Target, the type III secretion system negative regulator GrlR from Variovorax: MKNGIYESTFTTNVGNLGKGTILINRNLFVGADALHFYRGEIDRSDGELNVLMEVTRHNFAADSPLGRDPIFTLNWSGTSLGNETFKLSCEPAGSGVRIYASGTLLKAFE

Starting antibody Fv, with heavy (H:) and light (L:) chains each numbered sequentially: VH: QITLKESGPTLVKPTQTLTLTCTFSGFSPSTEVVRISWIRQPPGKALEWLALIDDDDNKYNNPSLKSRLTVTKDTSKNQVVLTMTNMDPVDTATYYCARVWAYYILFYWGQGTLVTVSS VL: DIQMTQSPSSLSTSVGDRVTITCRASQGINYRLAWYQQKPGKAPKLLIYEANLLRSGVASRFSGSGSGTDFTFTISSLQPEDVATYFCQQTLELPLTFGQGTKLEIK

Predicted complex (target, then binder):
């Protein structure tokens, strides 16, 4: 993935969960949306992406679609389409729901 | 494809210094952080963590061995080097290097190299 | 230092059987636990991380559960190629520490 600022759209099979902004630098990232901070690490192997993401809730004024815990971890798997887009999915533990993330480069750092 | 490979002597005499090199490929320091850990396994026994070097060259040694261990990284050669002083027959083990991912997960391992310490 | 205690130390069972291995941490480690498979003469292979997340390419018969101090590794239906030593590792803090391993054999 190119280093830069990405927009990620989060969906489920029954609806849109919103958008977040993610800064990628090498295999590290940080990001946020209206309710959460993200940080984590990307593994690229054999055409696959694996992403371990720590989620920290920063806004408790509304319910989070990602659960009630103030801090938790999500594992995403998927692919990049070229070096400017990604498609990922995860199933949060015990949720029974698969979440999809589609990301597109907004601005390269270089 | 990410790979790690350990190289160095397979036989060392007691009191000598062991130097092992971990050569990695399939990822670049310009595109990914480099964190490497050294682990050993005596024949038939449990794994023992030795050392870790992170992307910022911070170094962490197992406290039980700390004065004997030195770890360095040369990203221009894609190498991490472990030096262990005053080798003893109890240090006979297979030595592994591993790439560390988030939360100290040992995601990729080298094949290992058996080091025998004997007169 | 966080000590990891694994049980049983060895296990012999039949193809198709359910296998359960446990790992206990001496203090709470949240979900910071990995499971490895090691075949004779080979390097360890990561199967499960963060207690219950399967590494890409790992067969679905492998699973993990638990949090805090008590963790379980399960093979739902043992296959011949699953003969190996299995061990846990806490991934929370240095020094990294490992379970002593469980040697799995087929009758």
């Amino acid at each position: 993935m190119k280093n830069g600022i990405y927009e990620s759209t989060f969906t489920t099979n029954v609806g849109n969960l919103g958008k977040g902004t993610i800064l990628i630098n090498r295999n590290l990232f940080v990001g946020a949306d209206a309710l959460h901070f993200y940080r984590g690490e990307i593994d690229r192997s054999d055409g696959e992406l694996n992403v371990l993401m720590e989620v920290t809730r920063h806004n408790f004024a509304a319910d989070s679609p990602l659960g009630r815990d103030p801090i938790f971890t999500l594992n995403w798997s998927g692919t990049s389409l070229g070096n400017e887009t990604f498609k990922l999915s995860c199933e949060p533990a015990g949720s029974g729901v698969r979440i999809y993330a589609s990301g597109t480069l907004l601005k390269a750092f270089e | 494809q990410i790979t790690l490979k350990e190289s160095g002597p397979t036989l060392v005499k007691p009191t000598q210094t062991l130097t092992l090199t971990c050569t990695f490929s399939g990822f670049s320091p310009s595109t990914e952080v480099v964190r490497i850990s050294w682990i050993r396994q005596p024949p038939g026994k449990a794994l023992e963590w030795l050392a870790l070097i992170d992307d910022d060259d911070n170094k962490y040694n197992n406290p039980s061995l700390k004065s004997r261990l030195t770890v360095t990284k040369d990203t221009s050669k894609n190498q991490v080097v472990l030096t262990m002083t005053n080798m003893d027959p109890v240090d006979t083990a297979t030595y592994y290097c591993a790439r560390v991912w988030a939360y100290y997960i040992l995601f990729y391992w080298g094949q290992g190299t058996l080091v025998t310490v004997s007169s | 230092d966080i000590q990891m205690t694994q049980s049983p130390s060895s296990l012999s069972t039949s193809v198709g059987d359910r296998v359960t291995i446990t790992c206990r941490a001496s203090q709470g480690i949240n979900y910071r636990l990995a499971w490895y498979q090691q075949k004779p003469g080979k390097a360890p292979k990561l199967l499960i991380y963060e207690a219950n997340l399967l590494r890409s390419g790992v067969a679905s018969r492998f699973s993990g559960s638990g949090s805090g101090t008590d963790f379980t590794f399960t093979i739902s239906s043992l296959q011949p190629e699953d003969v190996a030593t299995y061990f846990c590792q806490q991934t929370l803090e240095l020094p990294l520490t490992f379970g002593q391993g469980t040697k799995l054999e087929i009758k």

All structures here, and all gains, losses and neutral effects, are computed rather than measured.

## Trial 1

H:Pro29 grazes target Arg26, while H:Tyr103 in CDR-H3 rests against target Leu52 and hydrogen-bonds to Glu54. What does H:p.Pro29Val/H:p.Tyr103Arg do?

Result: Predicted affinity is lower, and the starting design remains the baseline. No reliable pose emerges. Arginine could pair with Glu54 but may not replace the ring's packing, and losing the rigid proline may also matter.

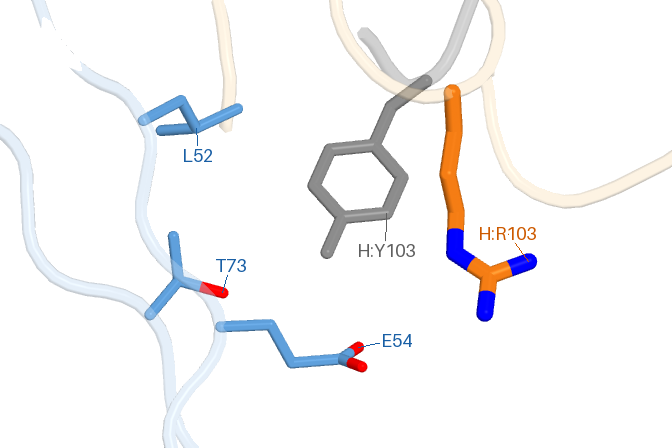
H:p.Tyr103Arg is shown with the old side chain gray, the new one orange, and target Leu52, Glu54 and Thr73 blue. Dashes in these pictures mark polar contacts in a single prediction; only those that persist from model to model count as bonds in the text.

## Trial 2

H:Trp101 in CDR-H3 spans target Glu41, Ile42, Asp43, Asn50 and Leu52, the last also touched by L:Glu50. How does H:p.Trp101Tyr/L:p.Glu50Ser fare?

Result: It underperforms badly in silico and cannot be placed with confidence. Both side chains shrink, plausibly uncovering the surface around Leu52, but their effects cannot be separated.

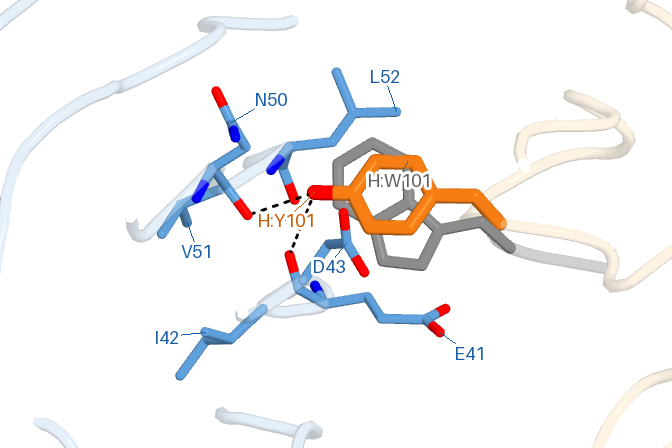
H:p.Trp101Tyr appears with target Glu41 to Asp43 and Asn50 to Leu52.

## Trial 3

H:Ala102 in CDR-H3 sits against target Glu41, and L:Leu53 in CDR-L2 against target Asn75. What follows from adding charges with H:p.Ala102Arg/L:p.Leu53Asp?

Result: The pair is computed to be highly unfavorable. The new contacts are uncertain. Arginine may be too bulky despite complementing Glu41, and aspartate may be costly to shield from water.

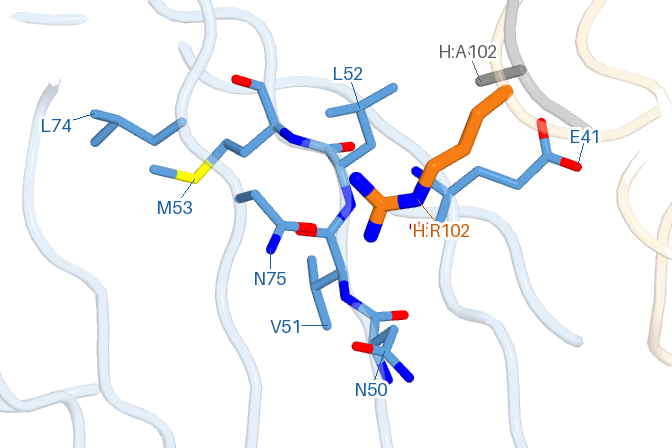
H:p.Ala102Arg is overlaid on the baseline pose, near target residues including Glu41, Leu52 and Asn75.

## Trial 4

H:Ala102 and H:Tyr103 together meet target strand residues Glu41, Leu52 and Glu54. How does the more polar H:p.Ala102Asn/H:p.Tyr103Arg compare?

Result: The modelled interaction gets weaker. Without a trustworthy pose, one can only infer that these polar groups suit hydrophobic Leu52 less well than a methyl group and a ring do.

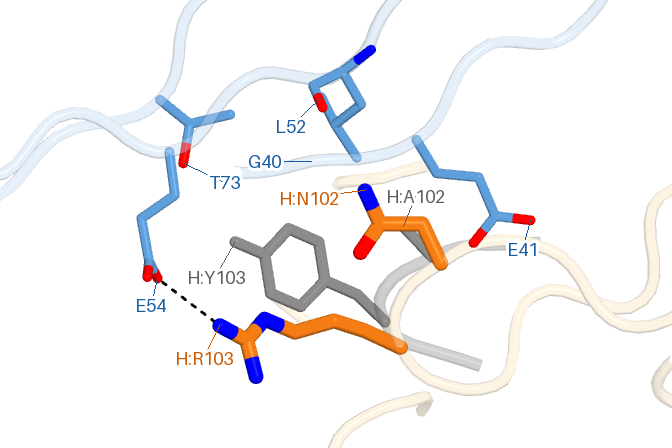
H:p.Ala102Asn/H:p.Tyr103Arg is drawn with target Gly40, Glu41, Leu52, Glu54 and Thr73.

## Trial 5

H:Arg35 in CDR-H1 forms a salt bridge with target Glu41, and L:Glu50 in CDR-L2 contacts target Leu52. What is the effect of H:p.Arg35His/L:p.Glu50Leu?

Result: Predicted affinity is much lower, and the binding geometry is unresolved. Histidine, shorter and mostly neutral, probably cannot keep the salt bridge, although the leucine may share the blame.

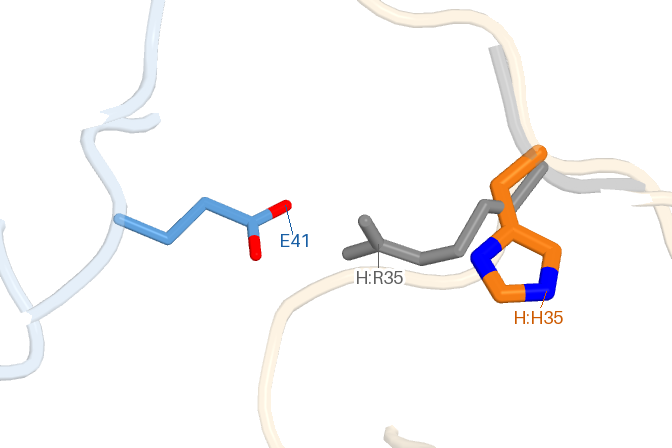
H:p.Arg35His is superimposed on the baseline pose beside target Glu41.

## Trial 6

H:Arg99 in CDR-H3 lightly brushes target Asn27 and Asp43, while H:Trp101 covers five target strand residues. What happens with H:p.Arg99Thr/H:p.Trp101Tyr?

Result: The combination is predicted to be very harmful, with no dependable pose. Both variants carrying H:Tyr101 fall sharply, suggesting that tryptophan's broad ring matters, though neither isolates it.

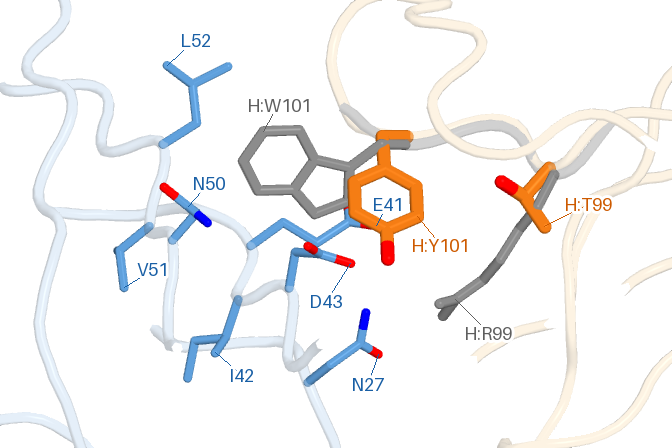
H:p.Arg99Thr/H:p.Trp101Tyr is laid onto the baseline pose, with target residues including Asn27, Asp43 and Leu52.

## Trial 7

L:Leu53 leans on Asn75 in a target strand. How does the shorter side chain of L:p.Leu53Val perform?

Result: It far outperforms the baseline in silico and is carried forward. Valine keeps the Asn75 contact, while L:Glu50 now also reaches Asn75 and H:Tyr103 reaches target Thr73. A compact hydrophobic group probably lets its neighbours settle closer.

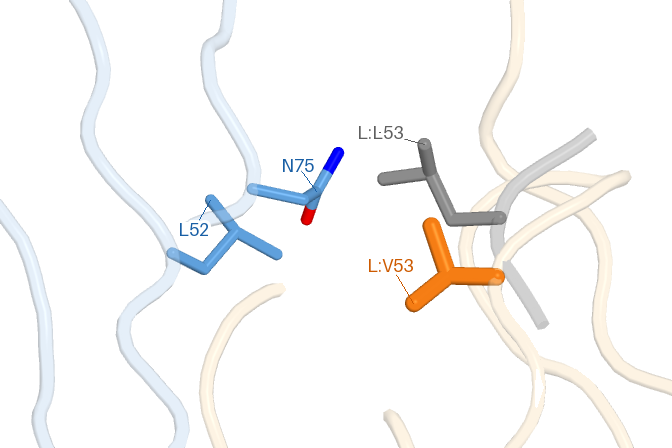
L:p.Leu53Val is shown beside target Leu52 and Asn75.

## Trial 8

H:Ser30 in CDR-H1 skims target Arg26, and H:Phe107 in CDR-H3 lies against target Asp43. What does H:p.Ser30Glu/H:p.Phe107Lys change?

Result: The modelled interaction gets much stronger, and both mutations join the baseline. H:Lys107 still lies against Asp43 and forms salt bridges with it and target Asp46. L:Arg55 also pairs with Asp46, and H:Ile2 meets target Ser45, while H:Glu30 only skims Arg26. Matching an acidic patch with positive charge is the likely explanation, though neither mutation is tested alone.

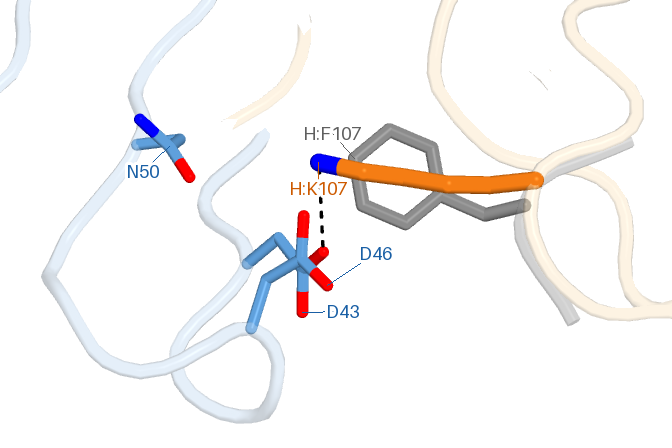
H:p.Phe107Lys appears with target Asp43, Asp46 and Asn50.

## Trial 9

H:Arg99 now makes only marginal contact with target Asn27. How does H:p.Arg99Ser affect the design?

Result: It is computed to be unfavorable and is dropped. Serine has no persistent target contact. H:Thr31 gains hydrogen bonds to target Asn27 and Arg44, but the salt bridge from H:Asp55 to target Arg26 disappears, along with packing by H:Ile2 and H:Glu32. Arginine may help indirectly by positioning nearby loops.

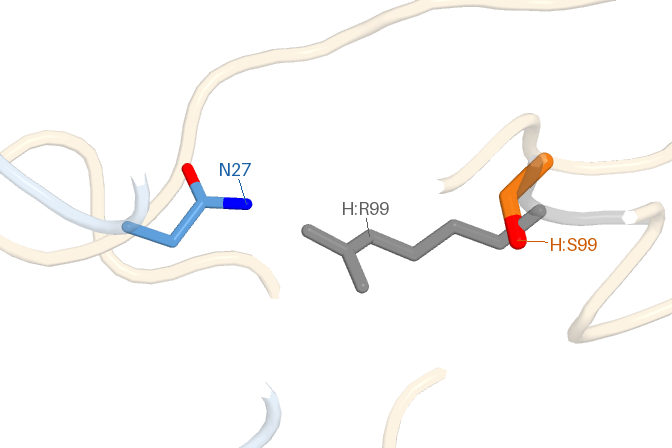
H:p.Arg99Ser is drawn with target Asn27.

## Trial 10

Framework residue L:Tyr49 just reaches target Asn50, Leu52 and Asn75. What comes of removing its hydroxyl with L:p.Tyr49Phe?

Result: Predicted affinity is lower, so tyrosine stays. Phenylalanine settles against Leu52, but H:Trp101 loses its contact with target Val51 and its hydrogen bond to the Ile42 backbone. The H:Ala102 backbone also loses its bond to target Glu41. The hydroxyl may help keep CDR-H3 seated.

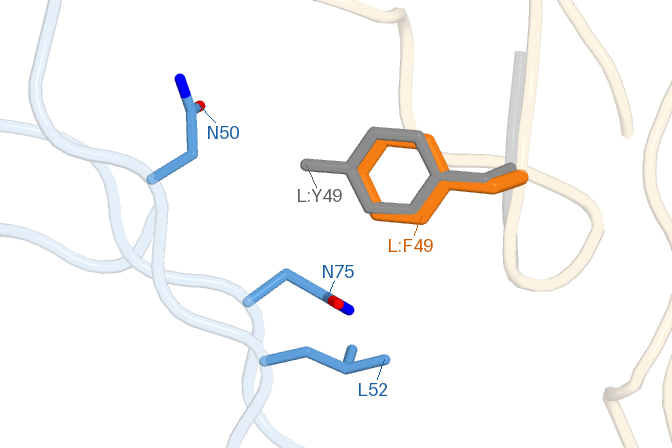
L:p.Tyr49Phe is shown with target Asn50, Leu52 and Asn75.

## Trial 11

L:Tyr31 in CDR-L1 has no lasting target contact, and L:Asn52 in CDR-L2 grazes target Ala93. How does L:p.Tyr31Lys/L:p.Asn52Ser fare?

Result: It is predicted to be harmless but no better, and the baseline stands. Lysine now grazes Ala93, while serine does not. New contacts elsewhere, including a salt bridge from H:Glu32 to target Arg44, bring no net benefit. Both positions seem peripheral.

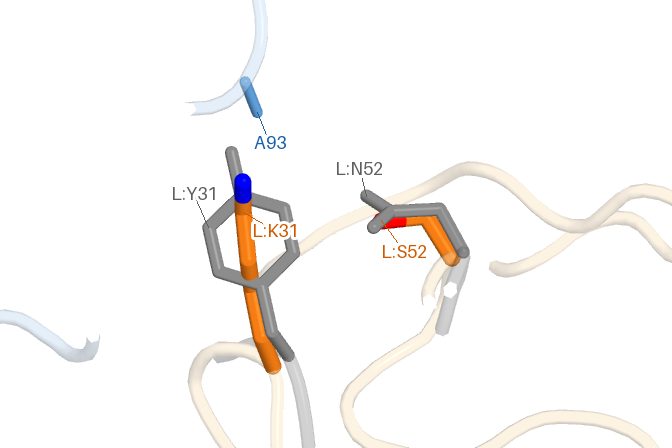
L:p.Tyr31Lys/L:p.Asn52Ser appears with target Ala93.

## Trial 12

H:Tyr108 in CDR-H3 presses against target Asp43 and hydrogen-bonds to it. What is the effect of H:p.Tyr108Ser?

Result: Predicted affinity is about the same, and the mutation is not kept. Serine holds no stable target contact, but H:Arg99 forms a salt bridge with Asp43 and L:Ser56 meets target Asp46, which may compensate.

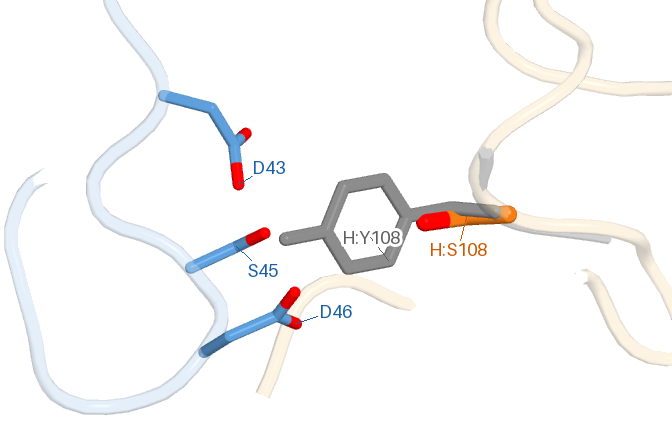
H:p.Tyr108Ser is drawn beside target Asp43, Ser45 and Asp46.

## Trial 13

In CDR-L2, L:Asn52 brushes target Ala93, while L:Ser56 rests on target Glu48 and hydrogen-bonds to it and Asn50. How does L:p.Asn52Ile/L:p.Ser56Arg compare?

Result: The variant underperforms in silico. Isoleucine still only brushes Ala93. Arginine forms a salt bridge with Glu48 and bonds to the backbone of target Gly47, but the Asn50 bond is gone. A flexible ion pair may be worth less than serine's short hydrogen bonds, though isoleucine could also contribute.

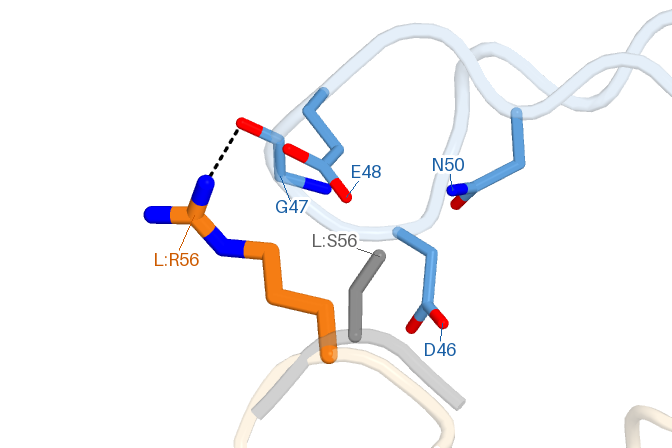
L:p.Ser56Arg is shown with target Asp46, Gly47, Glu48 and Asn50.

## Trial 14

H:Tyr103 covers target Leu52 and Thr73 and hydrogen-bonds to Glu54, while L:Val53 touches target Asn75. What happens with H:p.Tyr103Leu/L:p.Val53Ile?

Result: The modelled interaction gets weaker. Leucine scarcely reaches Leu52 and cannot bond to Glu54. Isoleucine retains Asn75, now also engaged by L:Tyr49, but L:Arg32 and L:Glu50 lose their hydrogen bonds to Thr73. The missing tyrosine, the extra bulk at L:53, or both may be responsible.

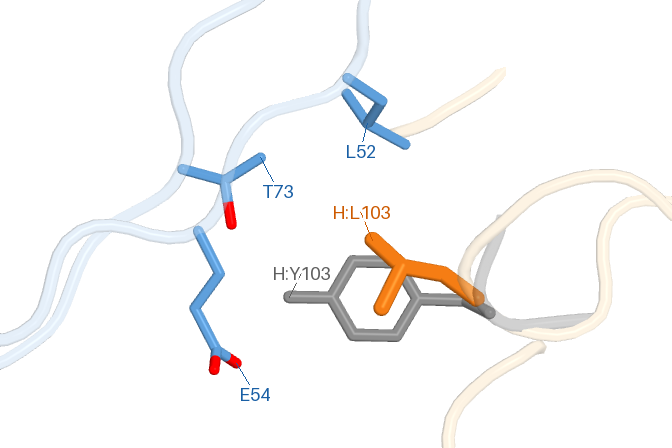
H:p.Tyr103Leu appears with target Leu52, Glu54 and Thr73.

## Trial 15

H:Ala102 nestles against target Glu41 and Leu52, and its backbone hydrogen-bonds to Glu41. What does the larger side chain of H:p.Ala102Trp do?

Result: It is predicted to be harmful. Tryptophan keeps the backbone bond and spreads over target Arg39, Gly40, Leu52 and Glu54. However, H:Trp101 loses its hold on target Ile42, and H:Tyr103 on Leu52. Bulk here seems to displace useful neighbours, consistent with the arginine and asparagine variants.

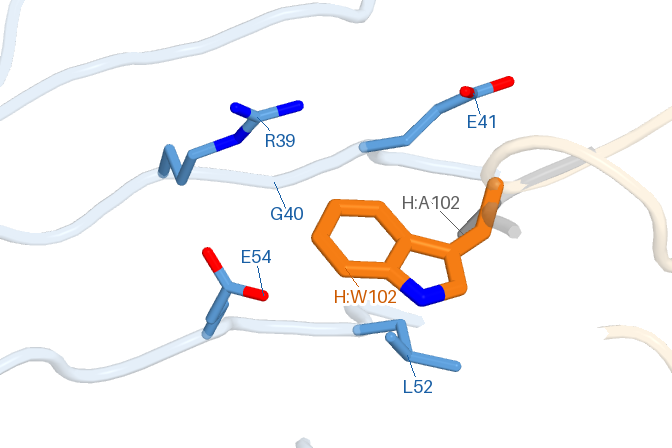
H:p.Ala102Trp is drawn with target Arg39, Gly40, Glu41, Leu52 and Glu54.

## What the predictions favor

The best design, from trial 8, carries H:p.Ser30Glu/H:p.Phe107Lys/L:p.Leu53Val. Its interface is confidently modelled, and its predicted affinity is far higher than the starting design's.

Its sequence: VH: QITLKESGPTLVKPTQTLTLTCTFSGFSPETEVVRISWIRQPPGKALEWLALIDDDDNKYNNPSLKSRLTVTKDTSKNQVVLTMTNMDPVDTATYYCARVWAYYILKYWGQGTLVTVSS VL: DIQMTQSPSSLSTSVGDRVTITCRASQGINYRLAWYQQKPGKAPKLLIYEANVLRSGVASRFSGSGSGTDFTFTISSLQPEDVATYFCQQTLELPLTFGQGTKLEIK

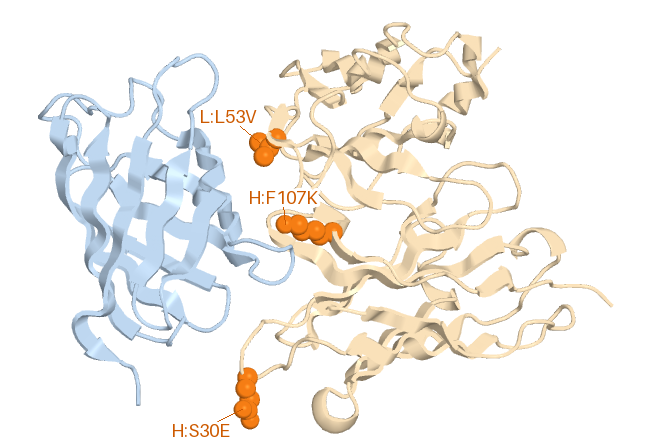
The whole final complex is shown with the target pale blue, the binder pale orange and the side chains that differ from the start as orange spheres.

On the target strands around Glu41 and Leu52, the predictions favor a broad aromatic at H:Trp101, a small residue at H:Ala102 and a hydrogen-bonding ring at H:Tyr103. Beside them, compact L:Val53 suits target Asn75, and L:Ser56 supplies short hydrogen bonds to target Glu48 and Asn50.

Around this core, they favor complementary charges: H:Arg35 for target Glu41, H:Lys107 and L:Arg55 for the target's Asp43 and Asp46 patch, and H:Asp55 for target Arg26. L:31, L:52 and H:108 show some tolerance for change.

They argue against enlarging H:Ala102, shortening H:Arg99 or removing the hydroxyl of L:Tyr49, even though the last two hardly touch the target. Replacing H:Arg35, H:Trp101, H:Tyr103, L:Glu50 or L:Ser56 also looks unfavorable, although that evidence comes only from paired mutations.